# Mutating a minibinder against a bacterial globin domain

The target is a globin domain-containing protein from Gammaproteobacteria. Its binding site is largely helical, with nonpolar side chains bordered by charged ones. The binder has 64 residues and meets this site with two helices.

Target sequence: MSTITKTNLKRFQQSLRRISLKQGFYDTFYDHFIAQSDEIAAIFHARDMDQLKGKLKETLQMVEDALMGKPGVVLYLEMLGRIHTRLKVDQRHFEMWKYALLSTIERYDDEYDAEVKMAWEAAIETVVSLMYPESSMVGMAASQ

Starting binder: QESSEERERRRRRLERILEELKEESEREYEKLKERSPDPEVARRFKRFMDSYFDFYRMLIRAAR

Predicted starting complex, target first:
Amino acid sequence: MSTITKTNLKRFQQSLRRISLKQGFYDTFYDHFIAQSDEIAAIFHARDMDQLKGKLKETLQMVEDALMGKPGVVLYLEMLGRIHTRLKVDQRHFEMWKYALLSTIERYDDEYDAEVKMAWEAAIETVVSLMYPESSMVGMAASQ
Amino acid sequence: QESSEERERRRRRLERILEELKEESEREYEKLKERSPDPEVARRFKRFMDSYFDFYRMLIRAAR
């Protein structure tokens, strides 16, 4: 079930367009993400940063495609959810990822305000719900 | 503190899990090709999935 309103979708899209024009956005994101824990820093320490930045850019475009209901993206998100579940990806790392993203948007979006923040949060929550569509498994984990 | 041997066993287990998921993904891709009248739908799915498997494979190897 979608959690994003049409108003929040529009605000998300406008914000995404504004930050996509900002040089340094992806570098700052990874700086913020890596700074949150030695564990994350160790995972990302000796990586091709161009590849990592490209992945974030691709991920943000996929978020928009999912919110617009583009065919095939829902299946992709469901598979991504299975990967995270089977690899036992630490929920703390996702929260750190989300915090780094929202912090970086705040810095780079010239029109950032509480409404933009809420739109991004709604977009992320909608994508997470699509990643874990089986309510019996996802709902039980979320209720914790 | 995880030993070097424990890290390598965990890495191999995660790689096996990732390969099983890649096989699942390829089966879903074939179903999508069969059911979708628009070939761009399946192509988009495969492109995203291949990209993410490469990404996670990179992360698992880096965790050594």

Binder helix 1 lies against target R82, I83, R86 and L87, while helix 2 runs from target P71 past Y76 toward F44. Each candidate is compared with its parent, the best design so far. All structures and outcomes come from a prediction model, not from an assay.

## Candidate 1: F45→T/F48→L/F55→Y

Predicted affinity decreases sharply. On helix 2, F45 covers target L75, Y76 and M79, but threonine reaches only Y76. L48 keeps the old ring's partners and adds target E58, while residue 55 moves from target K55 to I43. The pose shifts, and no single mutation can be blamed.

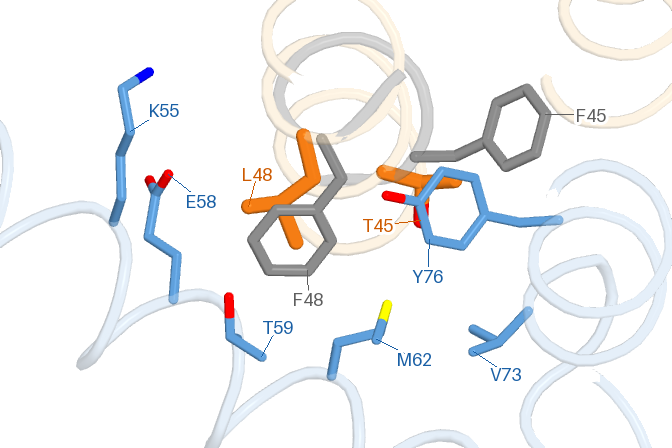
F48→L/F45→T near target M62 and Y76, with the old binder laid onto the new pose; old side chains are gray, new ones orange and target residues blue. Only one of the repeated predictions is pictured each time, with dashes for its possible hydrogen bonds; the discussion ignores those that don't recur across predictions.

## Candidate 2: M58→E

The modelled interaction gets weaker. Near the end of helix 2, glutamate replaces methionine's packing against target R47 with a salt bridge. Binder R44 and S51 lose hydrogen bonds elsewhere, which may outweigh the new charge pair.

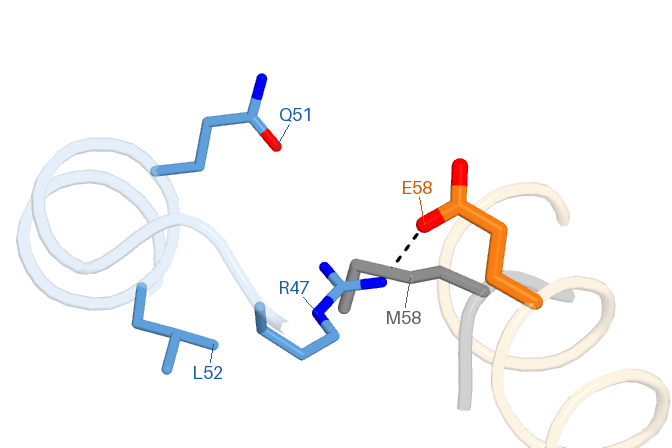
M58→E beside target R47, Q51 and L52.

## Candidate 3: F45→L

This binder is much less likely to bind, by the model, which cannot place it reliably. Leucine is still hydrophobic, so the result suggests that target L75, Y76 and M79 need the broad face of a ring.

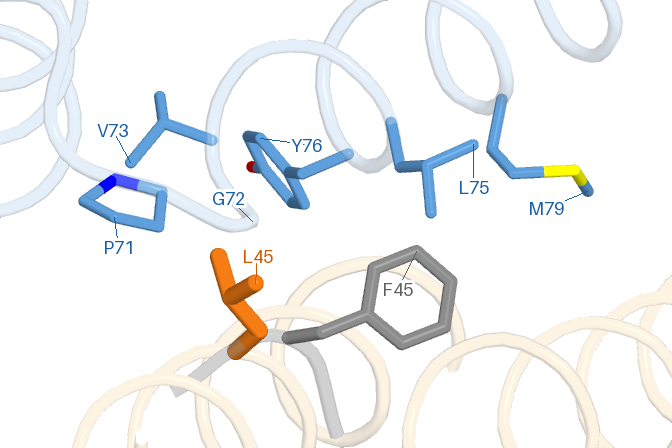
F45→L laid onto the parent's pose, near target L75, Y76 and M79.

## Candidate 4: Y52→E

The mutation is predicted to be harmless, and the parent stays. Midway along helix 2, tyrosine touches target K55, Y76 and L80 and hydrogen-bonds to T59. Glutamate still touches Y76 and L80, pairs with K55 and hydrogen-bonds to Y76. This ring appears replaceable.

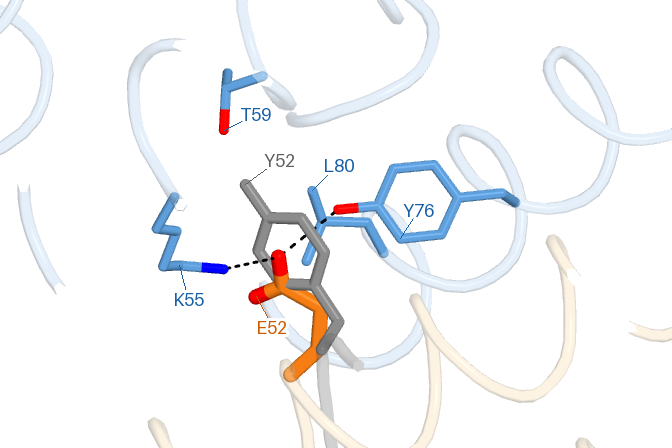
Y52→E among target K55, T59, Y76 and L80.

## Candidate 5: F55→G

Removing this side chain is predicted to destabilize the complex. The ring rests on target K55, whereas glycine has no lasting contact, and binder S51 loses hydrogen bonds nearby. Glycine's poor helix propensity may add to the cost.

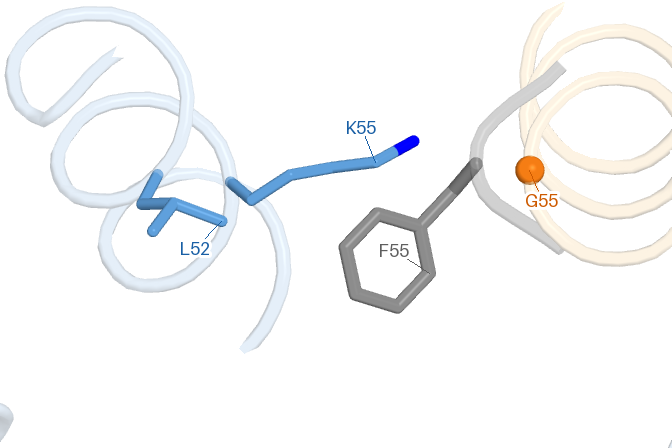
F55→G beside target L52 and K55.

## Candidate 6: E24→K/Y56→F

A large drop in predicted affinity follows. On helix 1, E24 pairs with target R82 and R86; lysine instead brings a like charge near R82. Without its hydroxyl, residue 56 loses the hydrogen bond to target H84 and lies against L87 and V89. Either change could be costly.

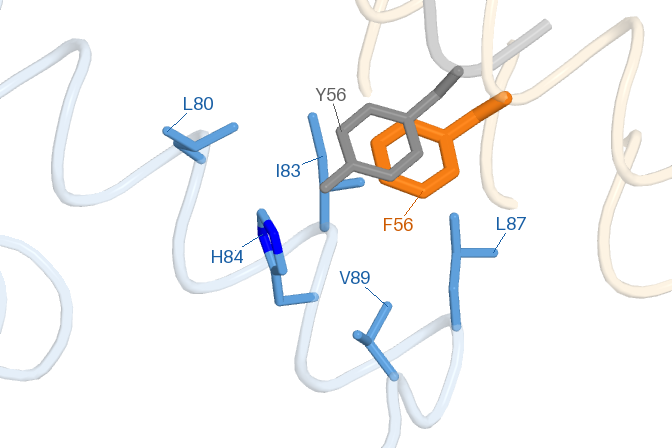
Y56→F near target I83, H84, L87 and V89.

## Candidate 7: V41→A/F48→Y

The modelled interaction gets stronger, and this candidate becomes the parent. Alanine keeps valine's contact with target P71. Y48 retains the packing on target M62 and Y76, adds E58 and hydrogen-bonds to D65, which also gains a salt bridge from binder R44. Tyrosine plausibly suits a nonpolar patch with an acidic rim, though neither mutation is tested alone.

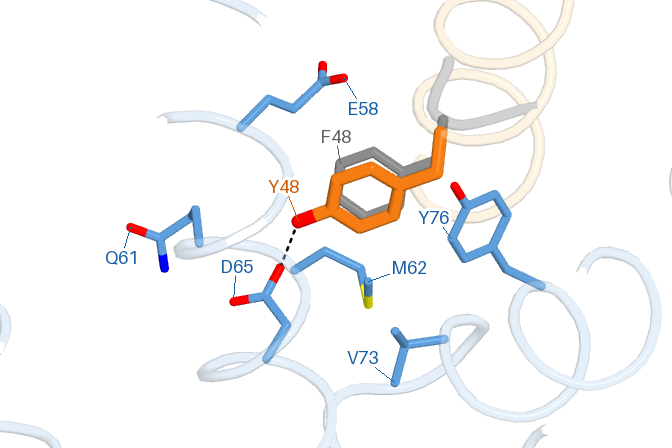
F48→Y among target E58, M62, D65 and Y76.

## Candidate 8: R44→L/Y56→I/M58→E

Predicted affinity holds level, so the parent is kept. L44 still touches target K70 and V73. It gives up arginine's bonds to D65 and the P71 backbone, but also removes a positive charge near K70. I56 only grazes target L87, and binder E58 again pairs with target R47. Gains and losses may cancel.

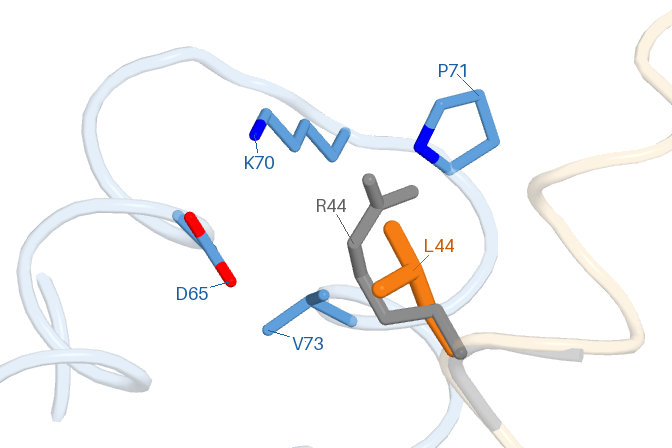
R44→L near target D65, K70, P71 and V73.

## Candidate 9: R44→W/S51→Y/L59→Y

Together these are predicted to be very harmful. W44 keeps only packing on target K70, and Y51 loses serine's hydrogen bond to target E58. Y59 leaves target F44 and hydrogen-bonds to H93 and the D90 backbone, while binder F55 loses its packing. The added bulk may unseat helix 2.

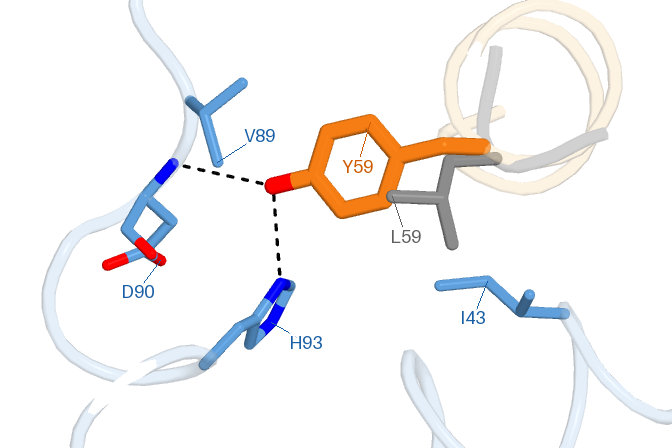
L59→Y near target I43, V89, D90 and H93, with the old binder laid onto the new pose.

## Candidate 10: A41→W/Y52→W/M58→D

The model finds this candidate far less likely to bind. W41 loses hold of target P71. W52 trades target I83 and H84 for K55 and Y76, and D58 pairs with target R47. The tryptophans may fit poorly, but the three effects cannot be separated.

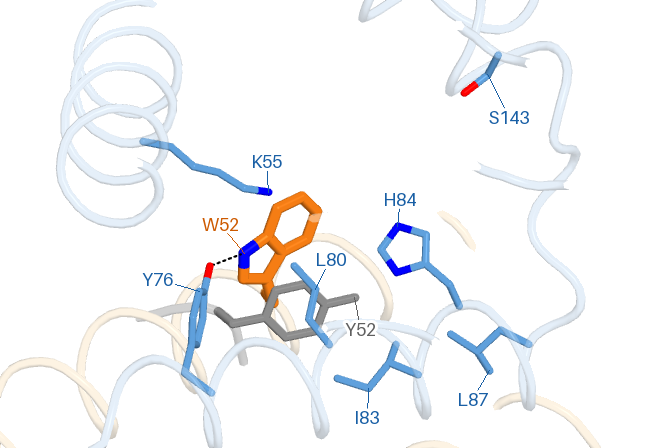
Y52→W among target K55, Y76, L80, I83 and H84.

## Candidate 11: A41→D/S51→Y/R64→L

The modelled interaction becomes much weaker. D41 puts a charge against nonpolar target P71, and Y51 packs against target E58 instead of hydrogen-bonding to it. Terminal residue 64 has no lasting target contact in either form, making the other two mutations the likelier causes.

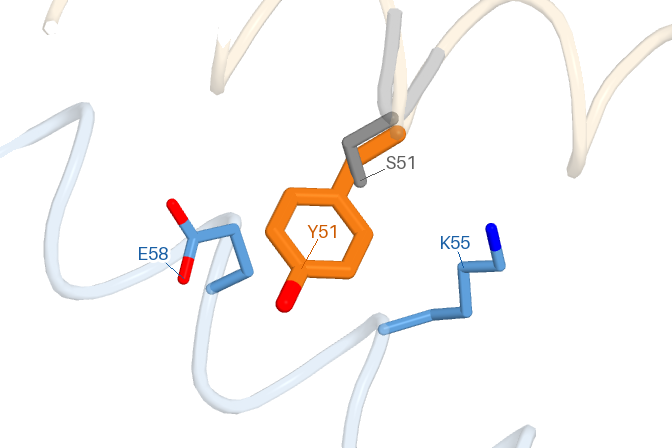
S51→Y beside target K55 and E58.

## Candidate 12: F45→Y

Predicted affinity is essentially unchanged, and the parent stands. Both rings lie against target L75 and Y76. Set beside the leucine result, this suggests that aromatic shape matters here and a hydroxyl is tolerated.

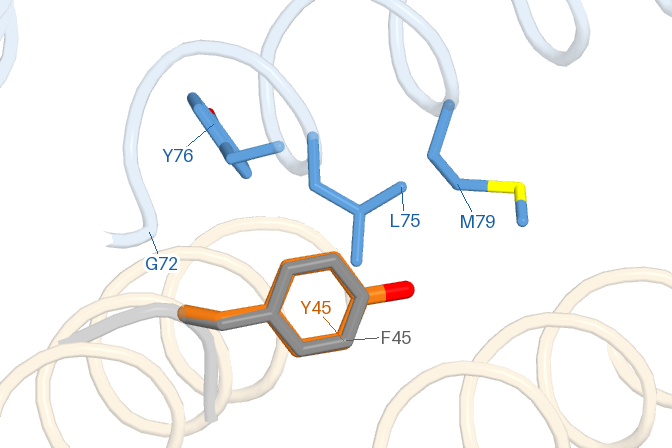
F45→Y near target L75, Y76 and M79.

## Candidate 13: S51→A/A62→P

The pair is predicted to destabilize the complex severely, and no dependable pose emerges. Alanine cannot make serine's hydrogen bond to target E58. Proline may distort the end of helix 2, where A62 touches target R47. Both explanations remain tentative.

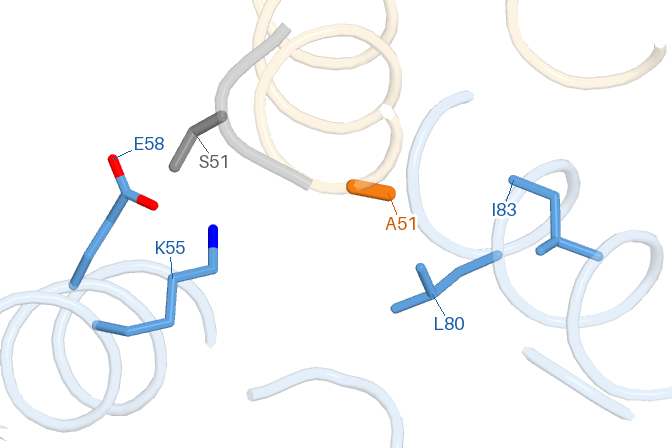
S51→A laid onto the parent's pose, near target K55 and E58.

## Candidate 14: E28→I/F45→Y/M49→T

Predicted affinity increases, making this the new parent. On helix 1, I28 brushes target M79 as well as L75 and R82, while Y45 keeps the old ring's contacts. T49 retains target Y76 but releases M79, which binder S25 and F53 now touch. Since F45→Y alone is neutral, the gain probably involves the other mutations, perhaps through repacking around M79.

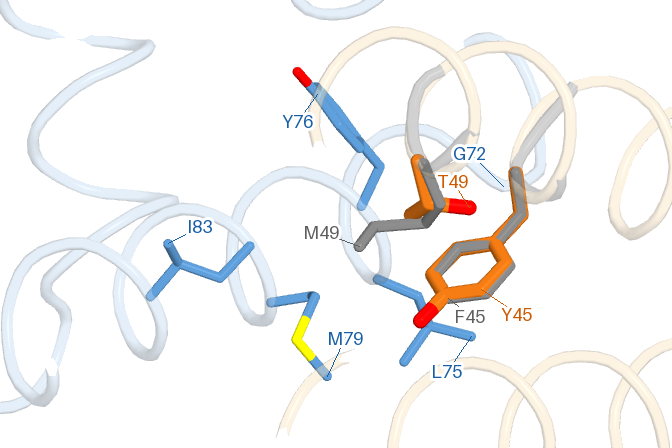
F45→Y/M49→T near target L75, Y76 and M79.

## Candidate 15: L14→F/L18→M/R44→Q

These mutations weaken the modelled interaction greatly. On helix 1, F14 and M18 both lie against target L87. Q44 loses the salt bridge to target D65 and moves its hydrogen bond from the P71 backbone to G72. Candidate 8 loses that bridge without net harm, so the contacts offer no clear explanation.

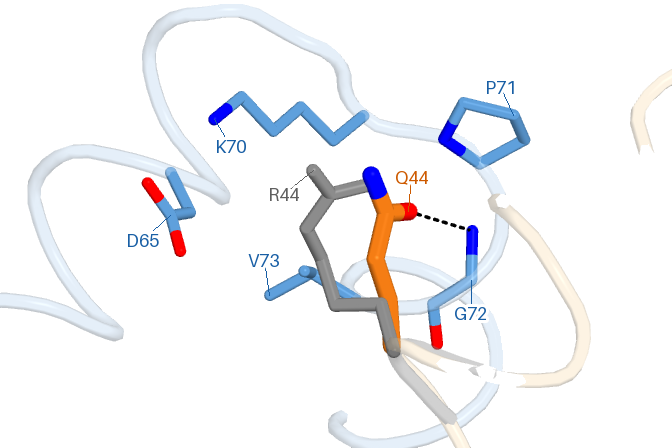
R44→Q near target D65, K70, P71 and G72.

## Candidate 16: A62→E

The model predicts a neutral effect, and the mutation is not kept. Glutamate touches target R47, as alanine does, without forming a salt bridge. Opposite charges need suitable geometry to pair.

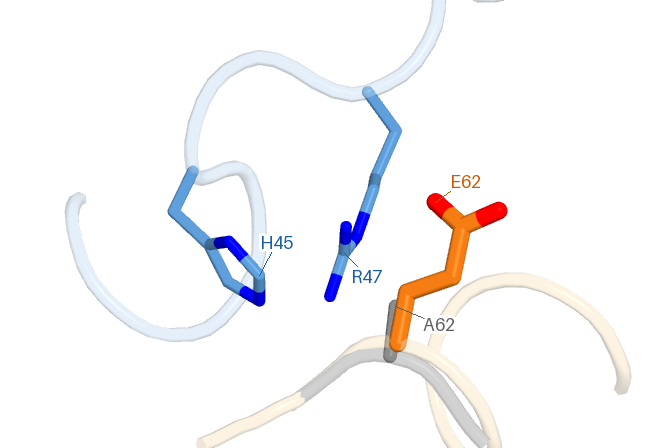
A62→E beside target H45 and R47.

## Candidate 17: Y52→S

This mutation is predicted to be helpful and is kept. In the parent, tyrosine touches target Y76, L80, I83 and H84 and hydrogen-bonds to H84. Serine simply hydrogen-bonds to Y76, while binder S51 gains a hydrogen bond to target K55, and binder L21 and Y56 reach target R82 and I83, respectively. A smaller side chain may let its neighbors settle closer.

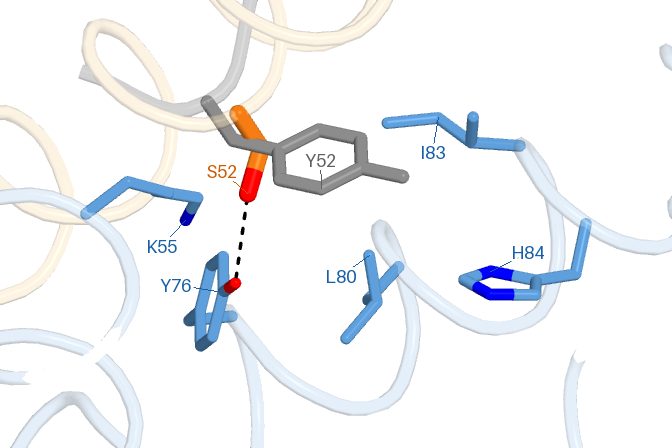
Y52→S among target K55, Y76, L80, I83 and H84.

## The resulting design

Candidate 17 is the best overall, carrying E28→I/V41→A/F45→Y/F48→Y/M49→T/Y52→S. Its interface is confidently modelled, and its predicted affinity is far above that of the start.

Final binder: QESSEERERRRRRLERILEELKEESERIYEKLKERSPDPEAARRYKRYTDSSFDFYRMLIRAAR

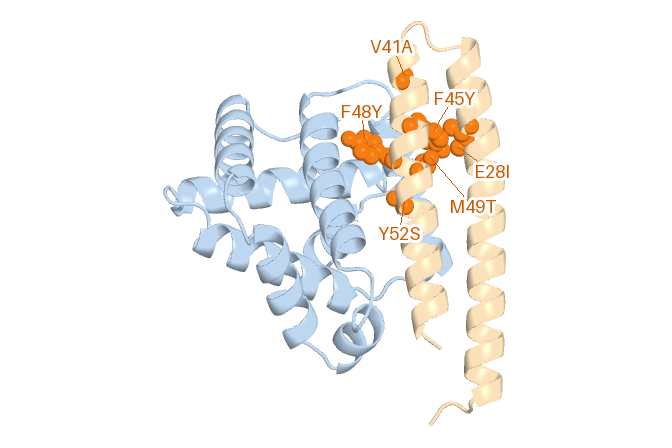
The final complex, with the target pale blue, the binder pale orange and side chains that differ from the start as orange spheres.

## What this target wants from a binder

The predictions favor aromatic side chains along binder helix 2: phenylalanine or tyrosine at 45 against target L75 and Y76, and phenylalanine at 55 against target K55. At binder 52 they favor a small polar serine, which bonds to target Y76.

Other preferences rest on combined mutations and are less certain. The favored design has binder Y48 bonded to target D65, S51 to target K55 and E58, and Y56 to target H84, with compact residues at binder 41 and 49. Helix 1 offers nonpolar side chains to target I83 and L87, and glutamates at 20 and 24 to target R86 and R82.

The predictions argue against leucine at binder 45 and glycine at 55 and, more tentatively, against bulk at 51, lysine at 24 and proline at 62. Acidic residues facing target R47 bring no predicted gain in any candidate, even when a salt bridge forms.